User: A lysine stands among the greasy side chains on one face of this bacterial TerB family tellurite resistance protein. I want to follow a nanobody against it.

Target: MTMNLSERDKFNYFKNLAVIAIKNIHNLNKELLGYYANKLEISKTELEAISPDELLNYEFQQLDNNNFNLELLCDAVTIVCSKGEGNVDEKQYLACVELAGVLNYNQQTVDKTIENFFEISRKRNQKIINRDINFV

Starting nanobody: QVQLVEYGGGSVQAGGYLRLSCVASGSNSRPLLMGWYRQAPGKERELVASIIIDGSTFYADSVKGRFTISRDNAKNTVYLQMNSLKPEDTAVYYCAADSLGPLGLDYWGQGTQVTVSS

The two are predicted to dock like this:
Amino acid sequence: MTMNLSERDKFNYFKNLAVIAIKNIHNLNKELLGYYANKLEISKTELEAISPDELLNYEFQQLDNNNFNLELLCDAVTIVCSKGEGNVDEKQYLACVELAGVLNYNQQTVDKTIENFFEISRKRNQKIINRDINFV
Amino acid sequence: QVQLVEYGGGSVQAGGYLRLSCVASGSNSRPLLMGWYRQAPGKERELVASIIIDGSTFYADSVKGRFTISRDNAKNTVYLQMNSLKPEDTAVYYCAADSLGPLGLDYWGQGTQVTVSS
């Protein structure tokens, strides 16, 4: 992991993502959140210190180092698209658009990033199917 | 570490009622989500009802209108009022809690048997 974030930025990075994830709490992708906690070098003890009340009342935060804004937006979109079926939870989508605004992006950027995510997934699936068809 | 203990299981006749409670104890604050799952013999565990710390609730279609989940945050306790019980409600009922969830912070009780006779 080459992310060089301050302590404040790494926790706000994670909390921004966690707030989006919990908008669909009954289908929470814990593996993906665990991946981001590990990517940010947030320990289990540090993670357990994050209060659920804090997340429910959390307003999205800018990062002090805004060079990571695009990466954060892409990670948010990955959470929104994590079911991988072209299906997007509306509450997660609206939260992602709100975060995008905080990071000085707009809804169109979110929509394009989502479209690109699903287009890449579709091309991979089509490649697998075409490989089977191309065999005699 | 959080421990969950279920109370209130037992045997009743169809049409009867039971109230389950689940007490959370341990080193943690209030879980983000608490809920009830059930598992009948030979079936997969299924969600019955859940409640988020903000009071929002969810019910499986099979129990809507008959079961009510509620939460006492001061006691870290969640309740399941089960009315109009049917034989198909027979199962082991598990309390579950999900504090933040991202690294498998799931907590489960040991389960309490509910048996509904026709």

Expert: All structures and binding effects here are computed, so they may be mistaken. Numbering runs sequentially along each chain, and mutations always belong to the binder. The starting design, our first baseline, has no reliable binding pose.

User: I'm tempted to drop I53A+D98T+G101A+L105D, with no old contacts to go on. Would I miss a better binder?

Expert: Yes, predicted binding is far better, making this the baseline. Binder A53 rests against target P52, while T98 and D105 graze the lysine, target K30. No single mutation can be credited.

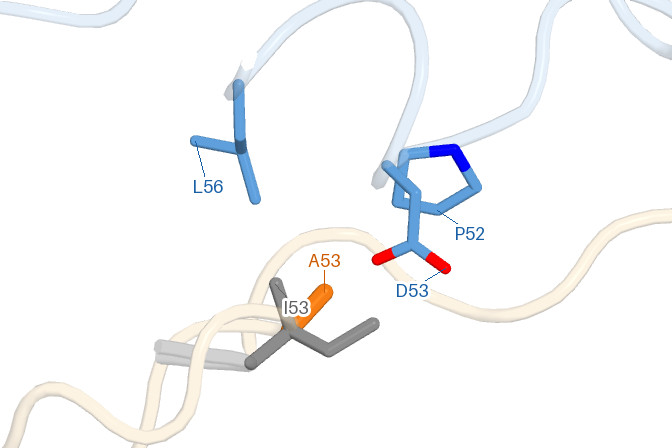
I53A near target P52, D53 and L56, with the old side chain gray, the new one orange and target residues blue. Throughout, dashed lines are the polar contacts of just the one model drawn; the discussion ignores those that don't recur across predictions.

User: Gain, loss or no change from L100R+G104E? Binder L100 lies against target F14 and L55, and G104's backbone hydrogen-bonds to target K30.

Expert: A large predicted loss, with no dependable pose. Arginine probably suits that greasy patch poorly, and glutamate may restrict the loop.

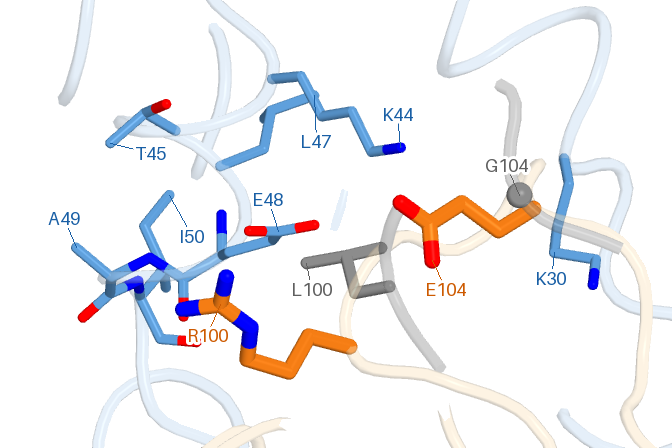
L100R+G104E overlaid on the baseline pose, near target K30, L47 and I50.

User: In what direction would L33I+I52V+D54Q+L100Y move binding? Besides L100's contacts, binder L33 meets target I25 and H26, I52 meets I25 and L56, and D54 meets L56.

Expert: Sharply downward in the prediction, with no settled pose. Reshaping so many contacts together may spoil the fit.

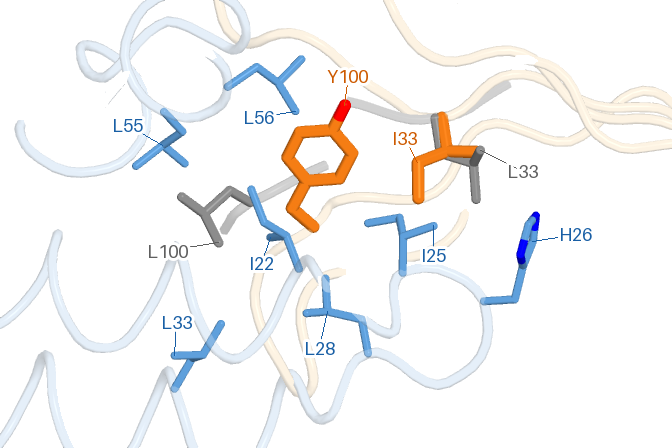
L100Y and L33I overlaid on the baseline pose, near target I25, H26 and L55.

User: What is the expected outcome of S29D+F58S+D105G+D106M? Binder S29 touches target E48, F58 touches H26, D105 grazes K30, and D106 forms a salt bridge with it.

Expert: Probably much weaker binding, with no credible pose. Removing both acids beside target K30 is a plausible cause.

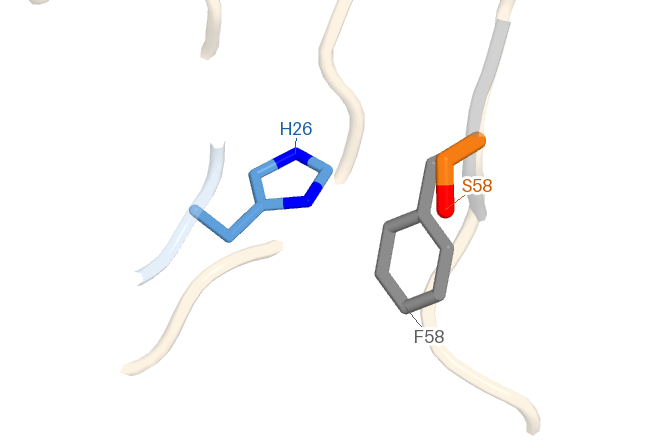
F58S overlaid on the baseline pose, beside target H26.

User: Would skipping T98E+S99D cost me a better binder? Both old residues brush target K30, and T98 also brushes target L28.

Expert: No, predicted binding falls steeply and the pose becomes uncertain. Acids near a lysine sound attractive, but these may crowd the binder's existing D105 and D106 with negative charge.

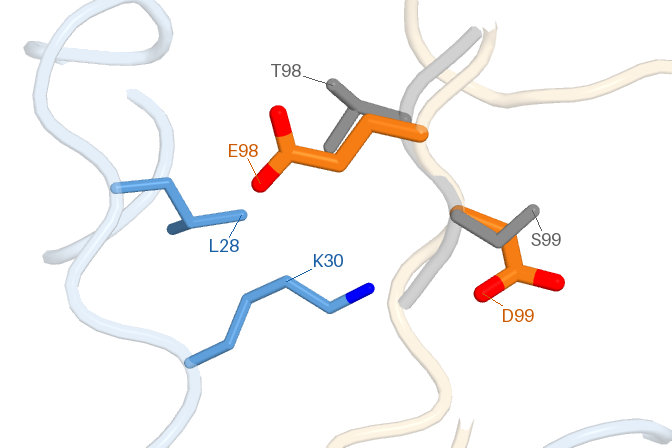
T98E+S99D near target L28 and K30.

User: Is S50M+P102Y a gain, a loss or neither? Binder S50 hydrogen-bonds to target H26, and P102 sits against target L33 and G34.

Expert: A predicted loss. M50 trades the hydrogen bond for packing against target I25 and H26, and Y102 meets target K44 instead. Binder T98 presses closer to K30, but L32 leaves target P52. The added bulk may shift the binder unfavorably.

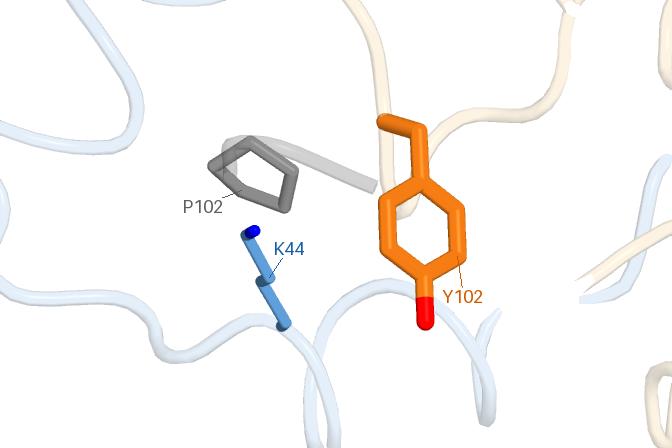
P102Y beside target K44, with the old binder overlaid on the new pose.

User: Which way would P31R+L33M move binding? Binder P31 skims target P52, and L33 contacts target I25 and H26.

Expert: Far downward, by prediction, leaving no trustworthy pose. The contacts don't reveal which mutation is responsible.

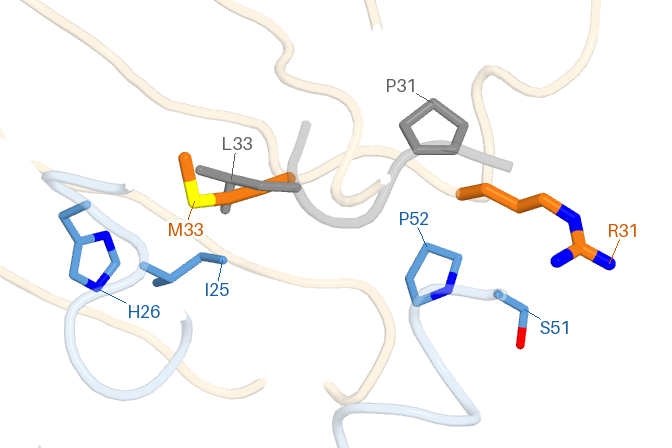
P31R+L33M near target I25, H26 and P52.

User: What should I expect from S29N+I52M+D54K+L100Y? The old residues touch target E48, I25, L56, F14 and L55.

Expert: Probably much poorer binding, again without a firm pose. Tyrosine may be too large at binder position 100, though the charge reversal at 54 is also suspect.

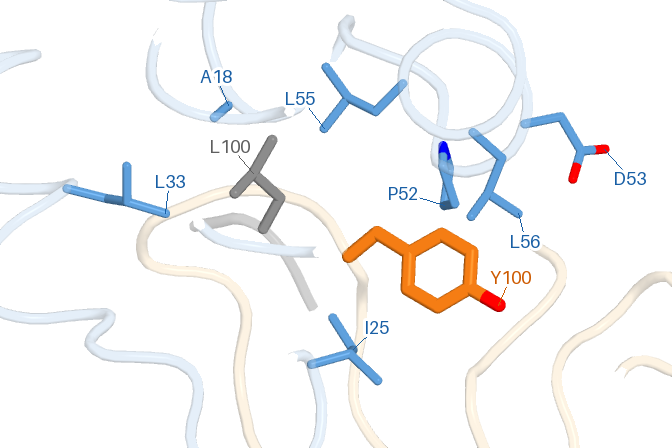
L100Y near target I25, L33, L55 and L56.

User: If I leave out N28I+P31F, do I miss a better binder? Binder N28 has no lasting contact, and P31 skims target P52.

Expert: Yes, it is predicted to bind better and becomes the baseline. Neither position gains contacts. Elsewhere, the backbones of binder S99 and P102 now hydrogen-bond to target K30, while binder R30 loses its salt bridge with target D53. The benefit may be indirect, through loop positioning.

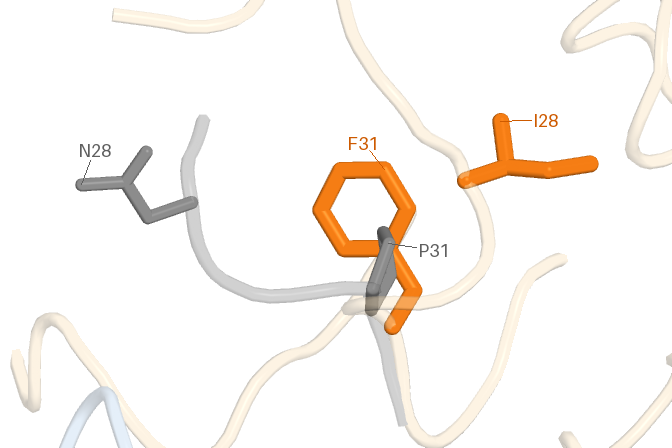
N28I+P31F, with no target residue close enough to draw.

User: Gain, loss or no change from L33H+T98E+S99Y+L103W? Binder L33 meets target I25 and H26, T98 and S99 adjoin K30, and L103 contacts target L33, G34 and L47.

Expert: A heavy predicted loss, with no convincing pose. Tryptophan may overfill the space against the target helix, but the other mutations could contribute.

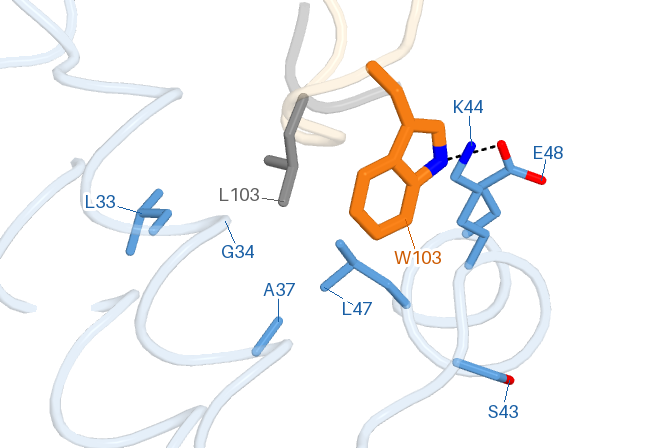
L103W near target L33, G34 and L47.

User: Where would S29N+I52L+F58G+P102N take binding? Binder S29 grazes target P52, I52 meets I25 and L56, F58 meets H26, and P102's backbone bonds to K30.

Expert: Strongly upward in the prediction, so this is the new baseline. L52 keeps target I25, N29 and G58 make only light contact, and N102 makes nothing steady. Binder L32 moves from target P52 to L55 and L56, framework Y37 hydrogen-bonds to K30, and binder L33 releases I25 and H26. The binder seems to reseat, perhaps helped by losing the bulky phenylalanine, although the earlier candidate containing F58S fares badly.

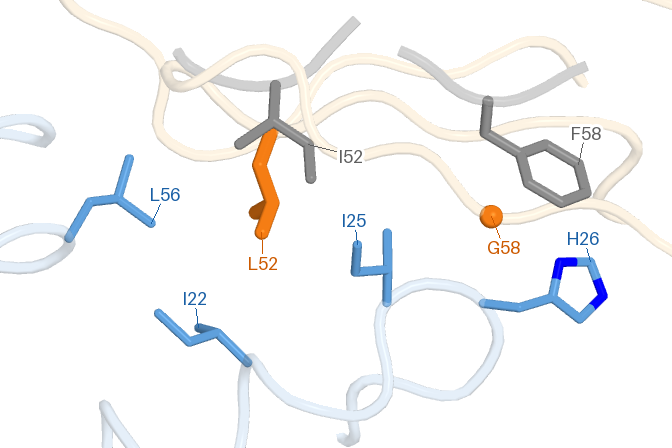
I52L and F58G near target I22, I25, H26 and L56.

User: What is the likely outcome of L32V+S56N+G58A+L103Y? Binder L32 contacts target L55 and L56, S56 and G58 brush I25, and L103 meets target K30, L33 and G34.

Expert: Binding is expected to weaken greatly. V32 reaches only target P52, N56 and A58 lose touch, and Y103 shifts to target G34, A37 and L47. Binder Y37 loses its hydrogen bond, and L100 leaves target F14 and I50. A shorter side chain at 32 and a larger one at 103 may tilt the binder.

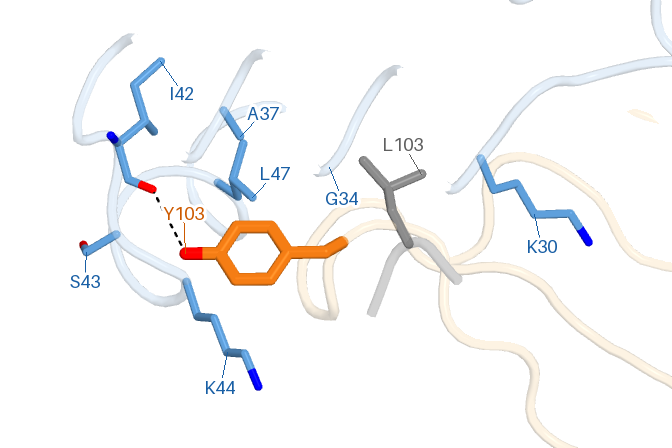
L103Y near target K30, G34, A37 and L47.

User: I'm tempted to drop L52Q+A53L+D54I+L103Y. Binder residues 52 to 54 border target I25, P52 and L56, and L103 sits as before. Would I miss a better binder?

Expert: No, predicted binding drops sharply and no clear pose remains. Polar glutamine may suit target I25 poorly, and an aromatic at 103 is again suspect.

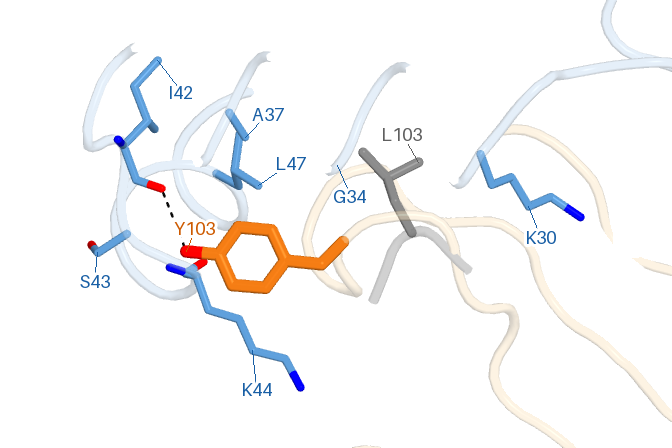
L103Y beside target K30, G34, K44 and L47.

User: Gain, loss or neither from L32I+S50G+Y59F+A101S? Binder L32 meets target L55 and L56, S50 grazes I25, Y59 grazes H26, and A101 touches E48.

Expert: Essentially no predicted change, so the baseline stays. I32 keeps both leucines and adds target P52, while S101 touches target K44 and hydrogen-bonds to E48. Binder A60's backbone also bonds to H26. These exposed hydrogen bonds may merely replace bonds to water.

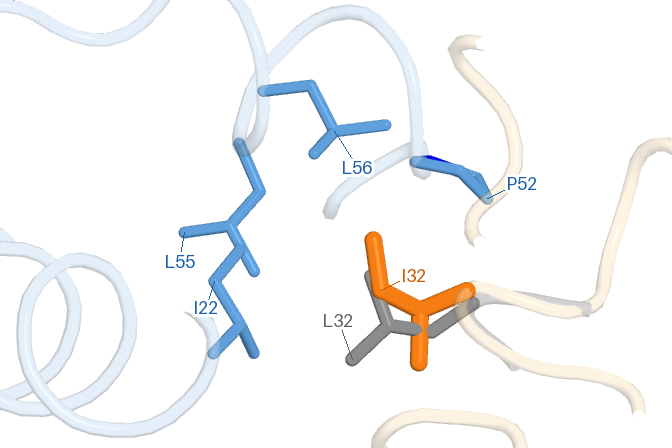
L32I near target I22, P52, L55 and L56.

User: In what direction would F31Y+S56W+Y59D+T98W move binding? The first three old residues brush target P52, I25 and H26 respectively, and T98 now hydrogen-bonds to K30.

Expert: Downward, according to the prediction. W56 contacts target I25 and K91, and W98 lies against L28 and K30. However, target K30 loses its hydrogen bonds from binder positions 37 and 98 and its contact with L103, which the new packing apparently fails to offset.

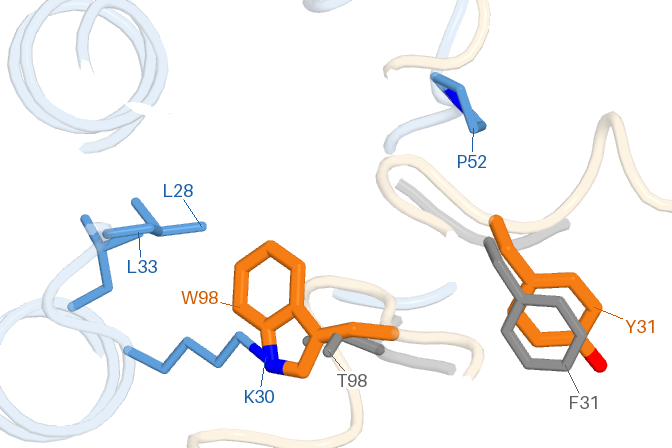
T98W and F31Y near target L28, K30 and P52.

User: Which design is best overall, and what does this target want?

Expert: The best carries I53A+D98T+G101A+L105D, N28I+P31F and S29N+I52L+F58G+P102N. It has a confidently modelled interface and is predicted to bind far better than the start.

Final nanobody: QVQLVEYGGGSVQAGGYLRLSCVASGSINRFLLMGWYRQAPGKERELVASILADGSTGYADSVKGRFTISRDNAKNTVYLQMNSLKPEDTAVYYCAATSLANLGDDYWGQGTQVTVSS

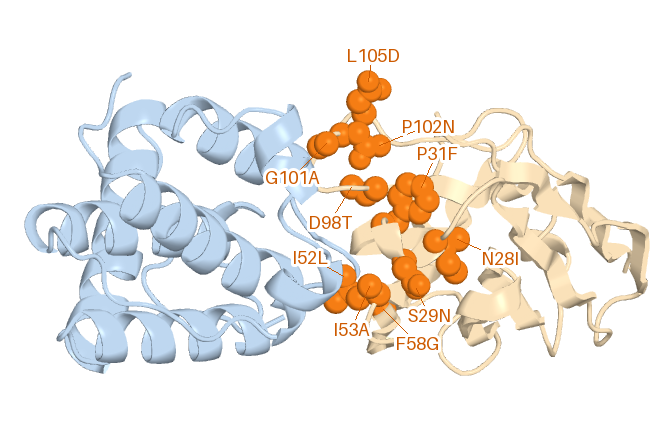
The final complex, with the target pale blue, the binder pale orange and mutated side chains as orange spheres.

The predictions favor surrounding target K30 with polar partners: hydrogen bonds from binder Y37 and T98, and a salt bridge from D106. Around these, they favor medium aliphatic side chains. Binder L100 meets target F14, I50 and L55, while L103 meets target K30, L33 and G34. Leucine or isoleucine at 32 covers target L55 and L56, L52 covers I25, and framework L47 covers H26. At the rim, binder D54 touches target L56, and a small residue at 101 fits beside E48.

They disfavor arginine or tyrosine at binder position 100, aromatics at 103, acidic or bulky residues at 98, and losing D106. Since every candidate combines mutations, each of these warnings is an inference.